# Reading a binding surface: a minibinder against DivK

The surface covered by this binder is mainly one face of a target helix, where exposed nonpolar side chains lie between asparagines at one end and charged residues toward the other. The target is the polar-differentiation response regulator DivK from Pseudoalteromonas, and the binder is a 67-residue helical miniprotein.

Target sequence: MCEEQTITPPDLNHLSILIAEDNALNTVIIKAMMEATNATLHFVTNGADAVEQFTALSPDLILMDIQIPKMDGMEACRRIKSENADVPIIAITANMMKNDVLNYHRIGFNSHIAKPIDKNVLYKTLKGFVDNSNVLDD

Starting binder sequence: QLNFPMPLSSLSEYEIYIEAFEWMRDKMEKGGKPLSDEEIARLRTLAEILGGTFDELMRDFRRYLAQ

Backbone model:
Amino acid sequence: MCEEQTITPPDLNHLSILIAEDNALNTVIIKAMMEATNATLHFVTNGADAVEQFTALSPDLILMDIQIPKMDGMEACRRIKSENADVPIIAITANMMKNDVLNYHRIGFNSHIAKPIDKNVLYKTLKGFVDNSNVLDD
Amino acid sequence: QLNFPMPLSSLSEYEIYIEAFEWMRDKMEKGGKPLSDEEIARLRTLAEILGGTFDELMRDFRRYLAQ
């Protein structure tokens, strides 16, 4: 019998999510994890394309691998936030030292997820942004 | 097009399987390096997400290559 602490995927069928990830296997894994959310997904492999596709698509949320080529994720985050400070950008990173995490927030990242990506951590993080936007207010 | 049945829960799951298999094929062709522990862990995670095991994923991959 498997002991299971499974967080149910959030229902994101009304959202578009831009994902910047240059590792093809990580991309397949993210696609598989996000399949159950029904979100519309857009993938780019570098920071310059992330900025370009943000402008073209106006996504509701961004998952940004910090260590992507051409324009790194830090610079991409700065540029996107200069265009729209309100879009949530979640850093995906292997660099979990305290000073790195503080720097992500200073630059404008709204949260971070450690690599390798854990499905339950991903869903919990996404639920946090969806639940905040769903605060009941007439 | 494929000669062996893969369990299909949806068309998007089929596409995910094919994408993983193409990635593994490309890795073999680009130098034949063995899968790293990190890559194995990622594929194990993928297999679990798709409702199976790493061994089943690798078995299906071998069938994919045989086509």

Every structure and outcome here comes from computation, with no affinity measured. Each candidate is built on the running best and compared with it, beginning with the starting design.

## 1. A20G

A20, in the binder's first helix, just grazes the target's V28. Is A20G a predicted gain or loss for binding?

Seemingly a loss, and the variant cannot be placed reliably on the target. Glycine removes a methyl group and makes the backbone more flexible, which probably weakens a helix that carries much of the interface.

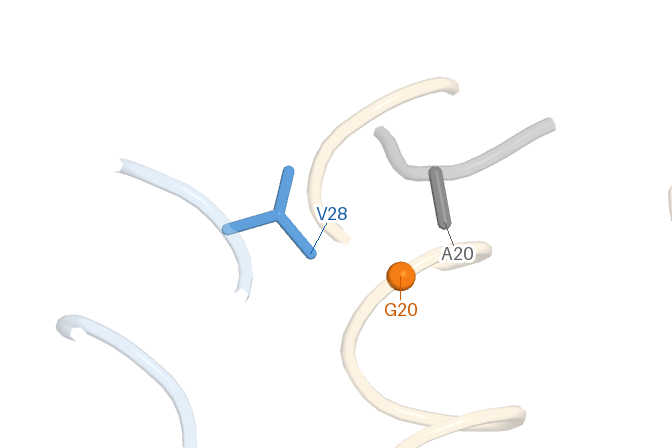
A20G near the target's V28, with the old side chain in gray, the new one in orange and target residues in blue. Each close-up shows one of several predicted models, with close polar atoms joined by dashes; the discussion ignores those that don't recur across predictions.

## 2. E39Q

The binder's E39, in the second helix, lightly brushes the target's L25. How does E39Q fare in the prediction against the running best?

It fares worse, with no dependable binding position. Glutamine keeps the shape and drops the charge, so the charge may matter, although this faint contact does not show why.

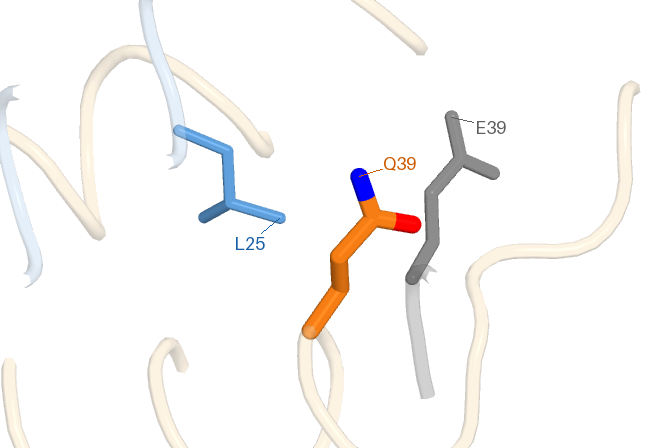
E39Q beside the target's L25, with the variant laid onto the earlier design's pose.

## 3. I16M

The binder's I16, in the first helix, rests against the target's A32 and E35. What is the predicted effect of I16M on binding?

Negative, and the model is unsure where the variant sits. Methionine is also nonpolar, but longer and more flexible, so the compact, branched shape of isoleucine may be what suits this spot.

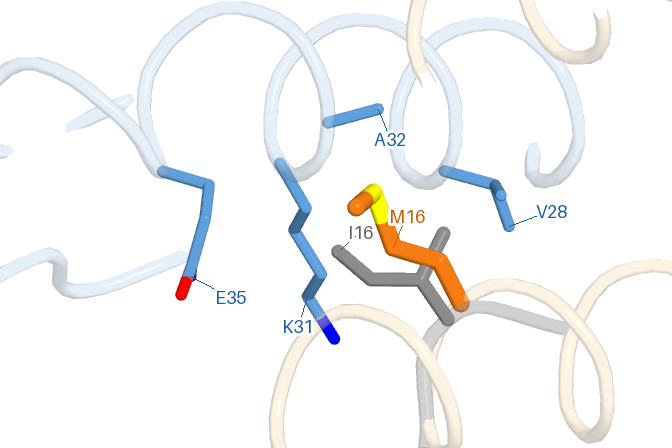
I16M among the target's V28, K31, A32 and E35, with the variant laid onto the earlier design's pose.

## 4. E15R

E15, in the binder's first helix, has no lasting contact with the target. Should we expect a gain or a loss from reversing its charge with E15R?

Seemingly a gain. R15 makes no lasting contact either, though the binder's E39 now settles against the target's L25. The contacts do not really explain the result, but a positive charge may suit a target that is acidic overall. E15R is carried forward.

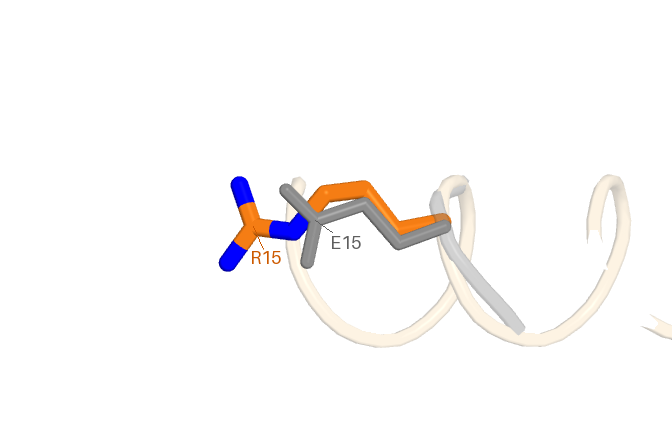
E15R, with no target residue close enough to be drawn.

## 5. E19D

The binder's E19, in the first helix, lies against the target's V28 and K31 and forms a salt bridge with that lysine. How does E19D compare with the running best?

It is predicted to fare worse, and its placement becomes uncertain. Aspartate keeps the charge but is one carbon shorter, perhaps too short to reach K31 while covering V28. It is also less comfortable in a helix.

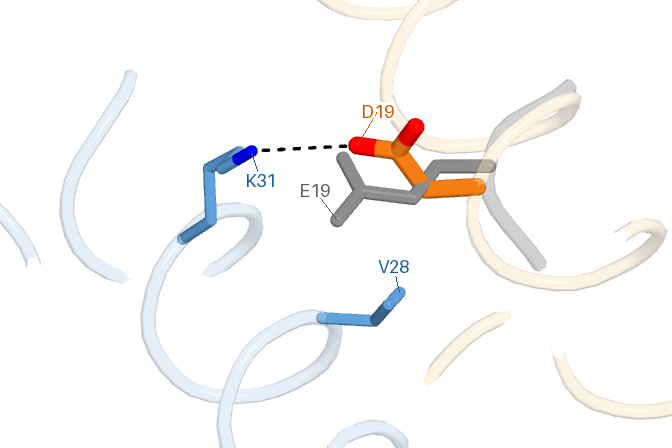
E19D beside the target's V28 and K31.

## 6. R42Q

The binder's R42, in the second helix, lies across the target's L25 and I29 and hydrogen-bonds to N26. What does R42Q do to modelled binding?

The effect is strongly positive. Q42 keeps those contacts and adds a hydrogen bond to the target's N23, in the adjoining loop, while the binder's T45 comes to rest on I29. A shorter, neutral amide can both donate and accept hydrogen bonds, which plausibly makes it a better partner for the asparagines. R42Q joins E15R in the running best.

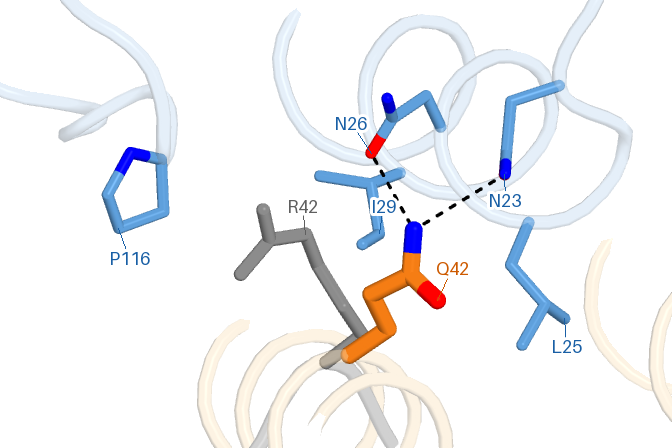
R42Q among the target's N23, L25, N26, I29 and P116.

## 7. L46E

The binder's L46, in the second helix, sits against the target's V28. Would you call L46E a gain or a loss?

A large predicted loss, with no convincing arrangement of the complex. The likely cause is that a carboxylate must give up water to occupy this nonpolar spot, and valine offers nothing in return.

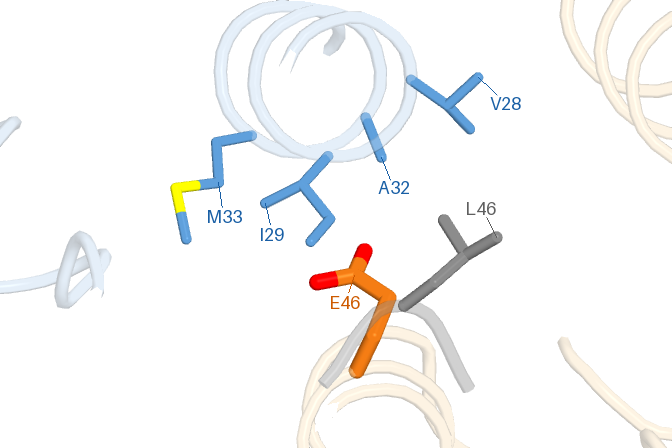
L46E near the target's V28, I29, A32 and M33, with the variant laid onto the earlier design's pose.

## 8. S12G

The binder's S12, near the start of the first helix, makes only glancing contact with the target's E35 in the running best. How does S12G fare?

It fares better in the prediction. G12 also just skims E35, so the contacts give no clear reason. Removing the side chain may leave more room for the glutamate or let the backbone adjust. S12G is kept alongside E15R and R42Q.

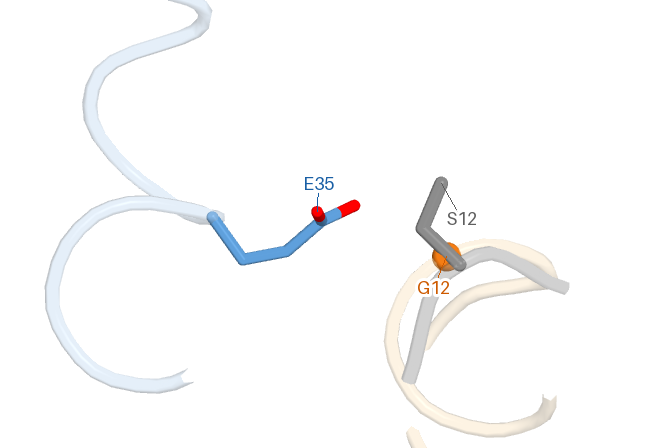
S12G next to the target's E35.

## 9. I49A

The binder's I49, in the second helix, covers the target's A32 and M33. What is the computed effect of I49A?

Negative. A49 still touches M33 but no longer reaches A32. The binder's L46 picks up the target's I29 and its L50 picks up A32, yet these contacts apparently cannot replace the nonpolar bulk of isoleucine.

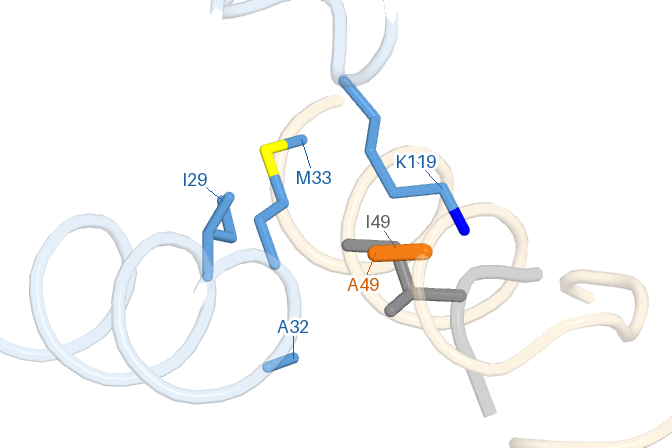
I49A near the target's I29, A32, M33 and K119.

## 10. L57M

L57, in the binder's third helix, does not consistently touch the target. Is L57M a gain or a loss for predicted binding?

Seemingly neither; it is a wash. M57 also stays off the target, and one nonpolar residue presumably stands in for the other. The running best keeps leucine.

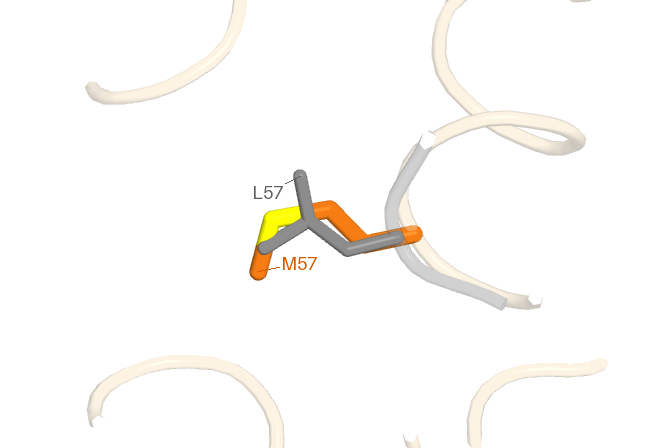
L57M, with no target residue near enough to appear.

## 11. R63K

R63, further along the binder's third helix, likewise lacks a regular partner on the target. How does R63K stand against the running best?

The two are predicted to fare about equally. K63 keeps the positive charge and gains no contact, so the interface probably notices little. The change is not retained.

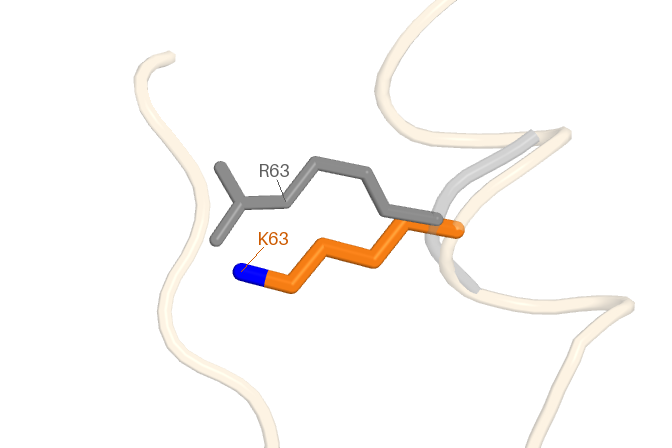
R63K, with no target residue within drawing range.

## 12. K30R

The binder's K30, late in the first helix, makes no persistent contact with the target. What effect should we expect from K30R?

Neutral, by the prediction. R30 finds no partner either, as seems reasonable for an exchange of basic residues outside the interface. Lysine stays.

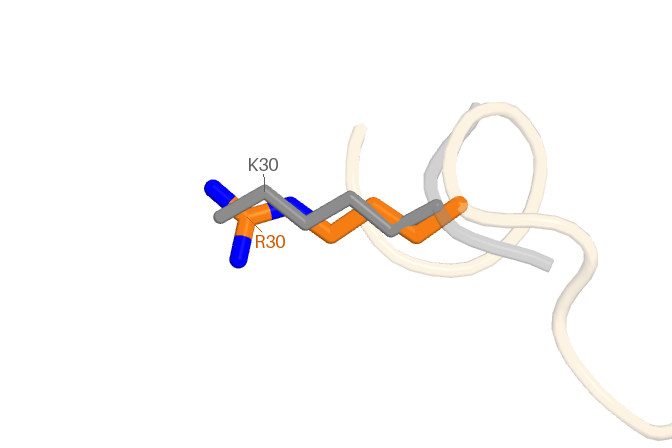
K30R, with no target residue close enough to be shown.

## 13. I16Q

In the running best, the binder's I16 leans on the target's K31 and A32. Does I16Q bring a gain or a loss?

A large loss is predicted. Q16 touches the same residues, but the binder's E19 loses its packing against K31. A flexible polar side chain is probably a poor cover for A32 and may unsettle its neighbour. Touching the same residues does not guarantee an equally good fit.

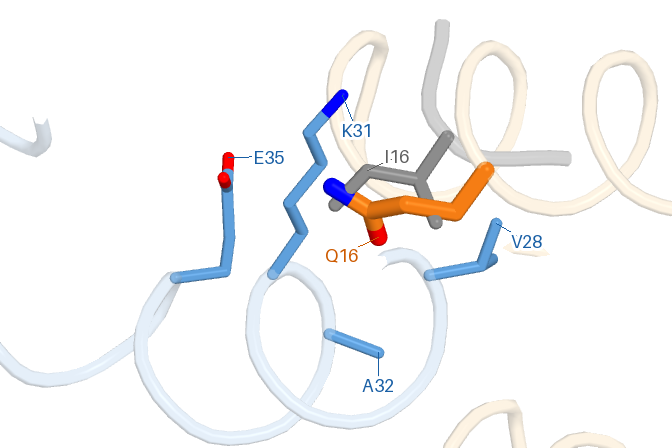
I16Q among the target's V28, K31, A32 and E35.

## 14. S10K

The binder's S10, in the loop before the first helix, hydrogen-bonds to the target's E35. How does S10K fare by comparison?

Its predicted binding is worse. Lysine could in principle pair with glutamate, but K10 holds no stable contact. The binder's W23 also slips off the target's A24, although I16 gains E35 and L46 gains I29. A short hydroxyl side chain appears better placed here than a long, mobile charge.

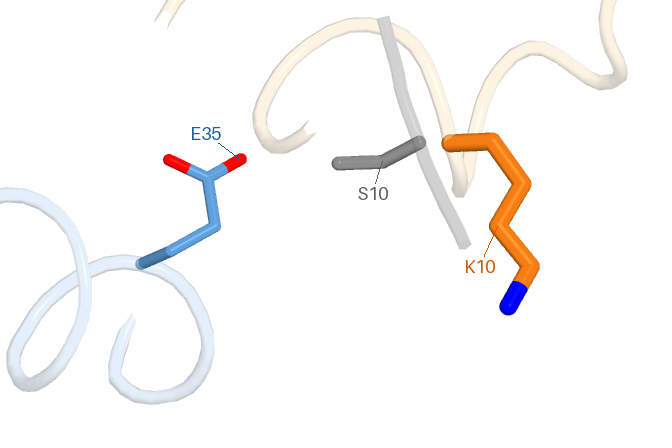
S10K near the target's E35.

## 15. I16Y

Return to the binder's I16, against the target's K31 and A32. What is the effect of I16Y?

Strongly negative, in the model. Y16 spreads over V28, K31, A32 and E35 and hydrogen-bonds to E35. The binder's R15 also forms a salt bridge with E35, and L46 reaches I29. However, S10 loses its hydrogen bond to E35, and E19 its packing against K31.

The ring seems to gain contacts by displacing more useful ones. Methionine, glutamine and tyrosine all fall short here, suggesting a need for isoleucine's compact nonpolar shape.

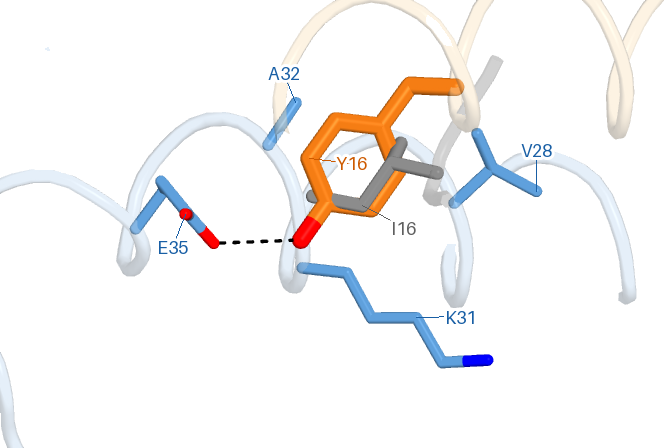
I16Y among the target's V28, K31, A32 and E35.

## 16. E39L

In the running best, the binder's E39 rests on the target's L25. Is E39L likely to be a gain or a loss?

Seemingly a large predicted loss. Though nonpolar, L39 only grazes L25. Both glutamine and leucine remove the negative charge and both do worse, so that charge may help position the second helix. No charged partner on the target confirms this explanation.

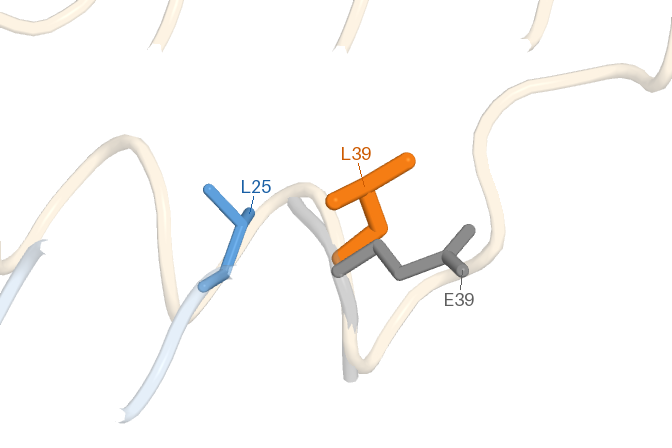
E39L beside the target's L25.

## 17. L43Y

The binder's L43, in the second helix, also nestles against the target's L25. How does L43Y measure up to the running best?

It fares worse in the calculation. Y43 still meets L25, so the contacts alone do not account for the difference. A larger ring with a polar tip may fit less neatly than leucine.

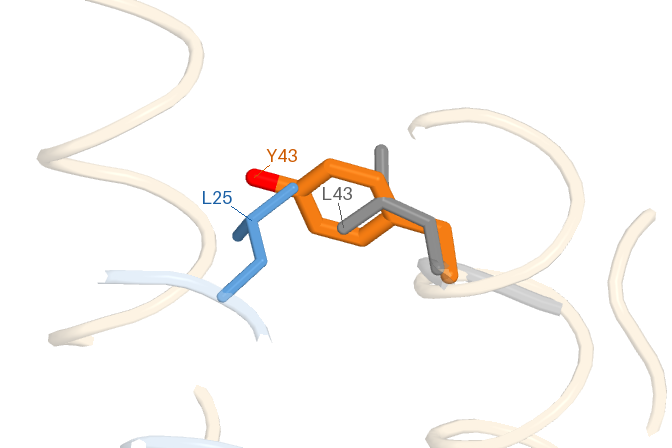
L43Y against the target's L25.

## 18. G12A

The binder's G12 lies at the very edge of contact with the target's E35. What is the predicted effect of G12A?

Negative. A12 presses against E35, and the binder's S10 loses its hydrogen bond to that glutamate. Even a methyl group may crowd this spot, which would also explain why glycine outperforms serine.

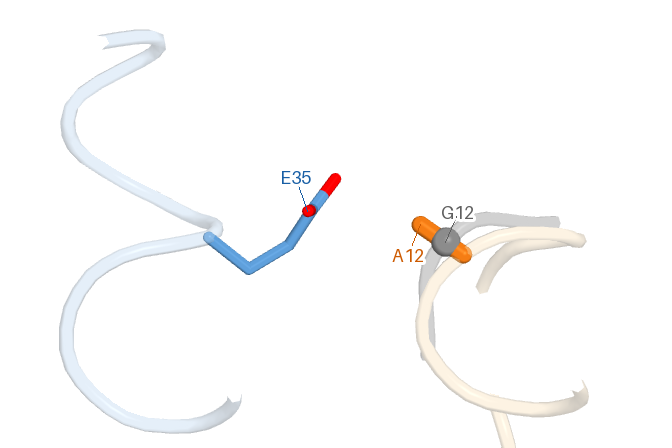
G12A next to the target's E35.

## What the target wants

The best design overall is S12G+E15R+R42Q. It is predicted to bind far better than the start, with a confidently modelled interface.

Final binder sequence: QLNFPMPLSSLGEYRIYIEAFEWMRDKMEKGGKPLSDEEIAQLRTLAEILGGTFDELMRDFRRYLAQ

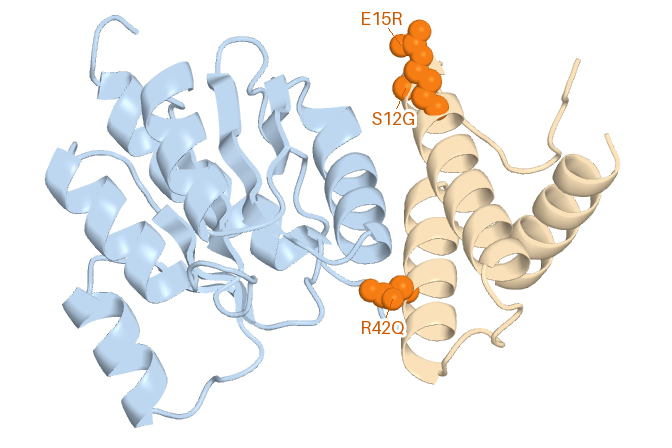
The whole final complex, with the target in pale blue, the binder in pale orange and the side chains that differ from the start as orange spheres.

The predictions favor well-fitted nonpolar side chains along the target helix: the binder's I16 on K31 and A32, L43 on L25, L46 on V28, and I49 on A32 and M33. The binder's W23 covers A24 and L25, and T45 meets I29, though neither position was varied.

Around that strip, they favor polar groups with the proper reach: the binder's Q42 for the target's N23 and N26, E19 for K31, and S10 for E35. They also prefer glycine at binder position 12, arginine at 15, alanine at 20 and glutamate at 39, for less certain reasons.

The changes they disfavor are a negative charge at binder position 46, longer or polar replacements at 16, tyrosine at 43, shortening at 19 or 49, lysine at 10, and loss of the charge at 39. Conservative changes at 30, 57 and 63, outside the interface, make little predicted difference.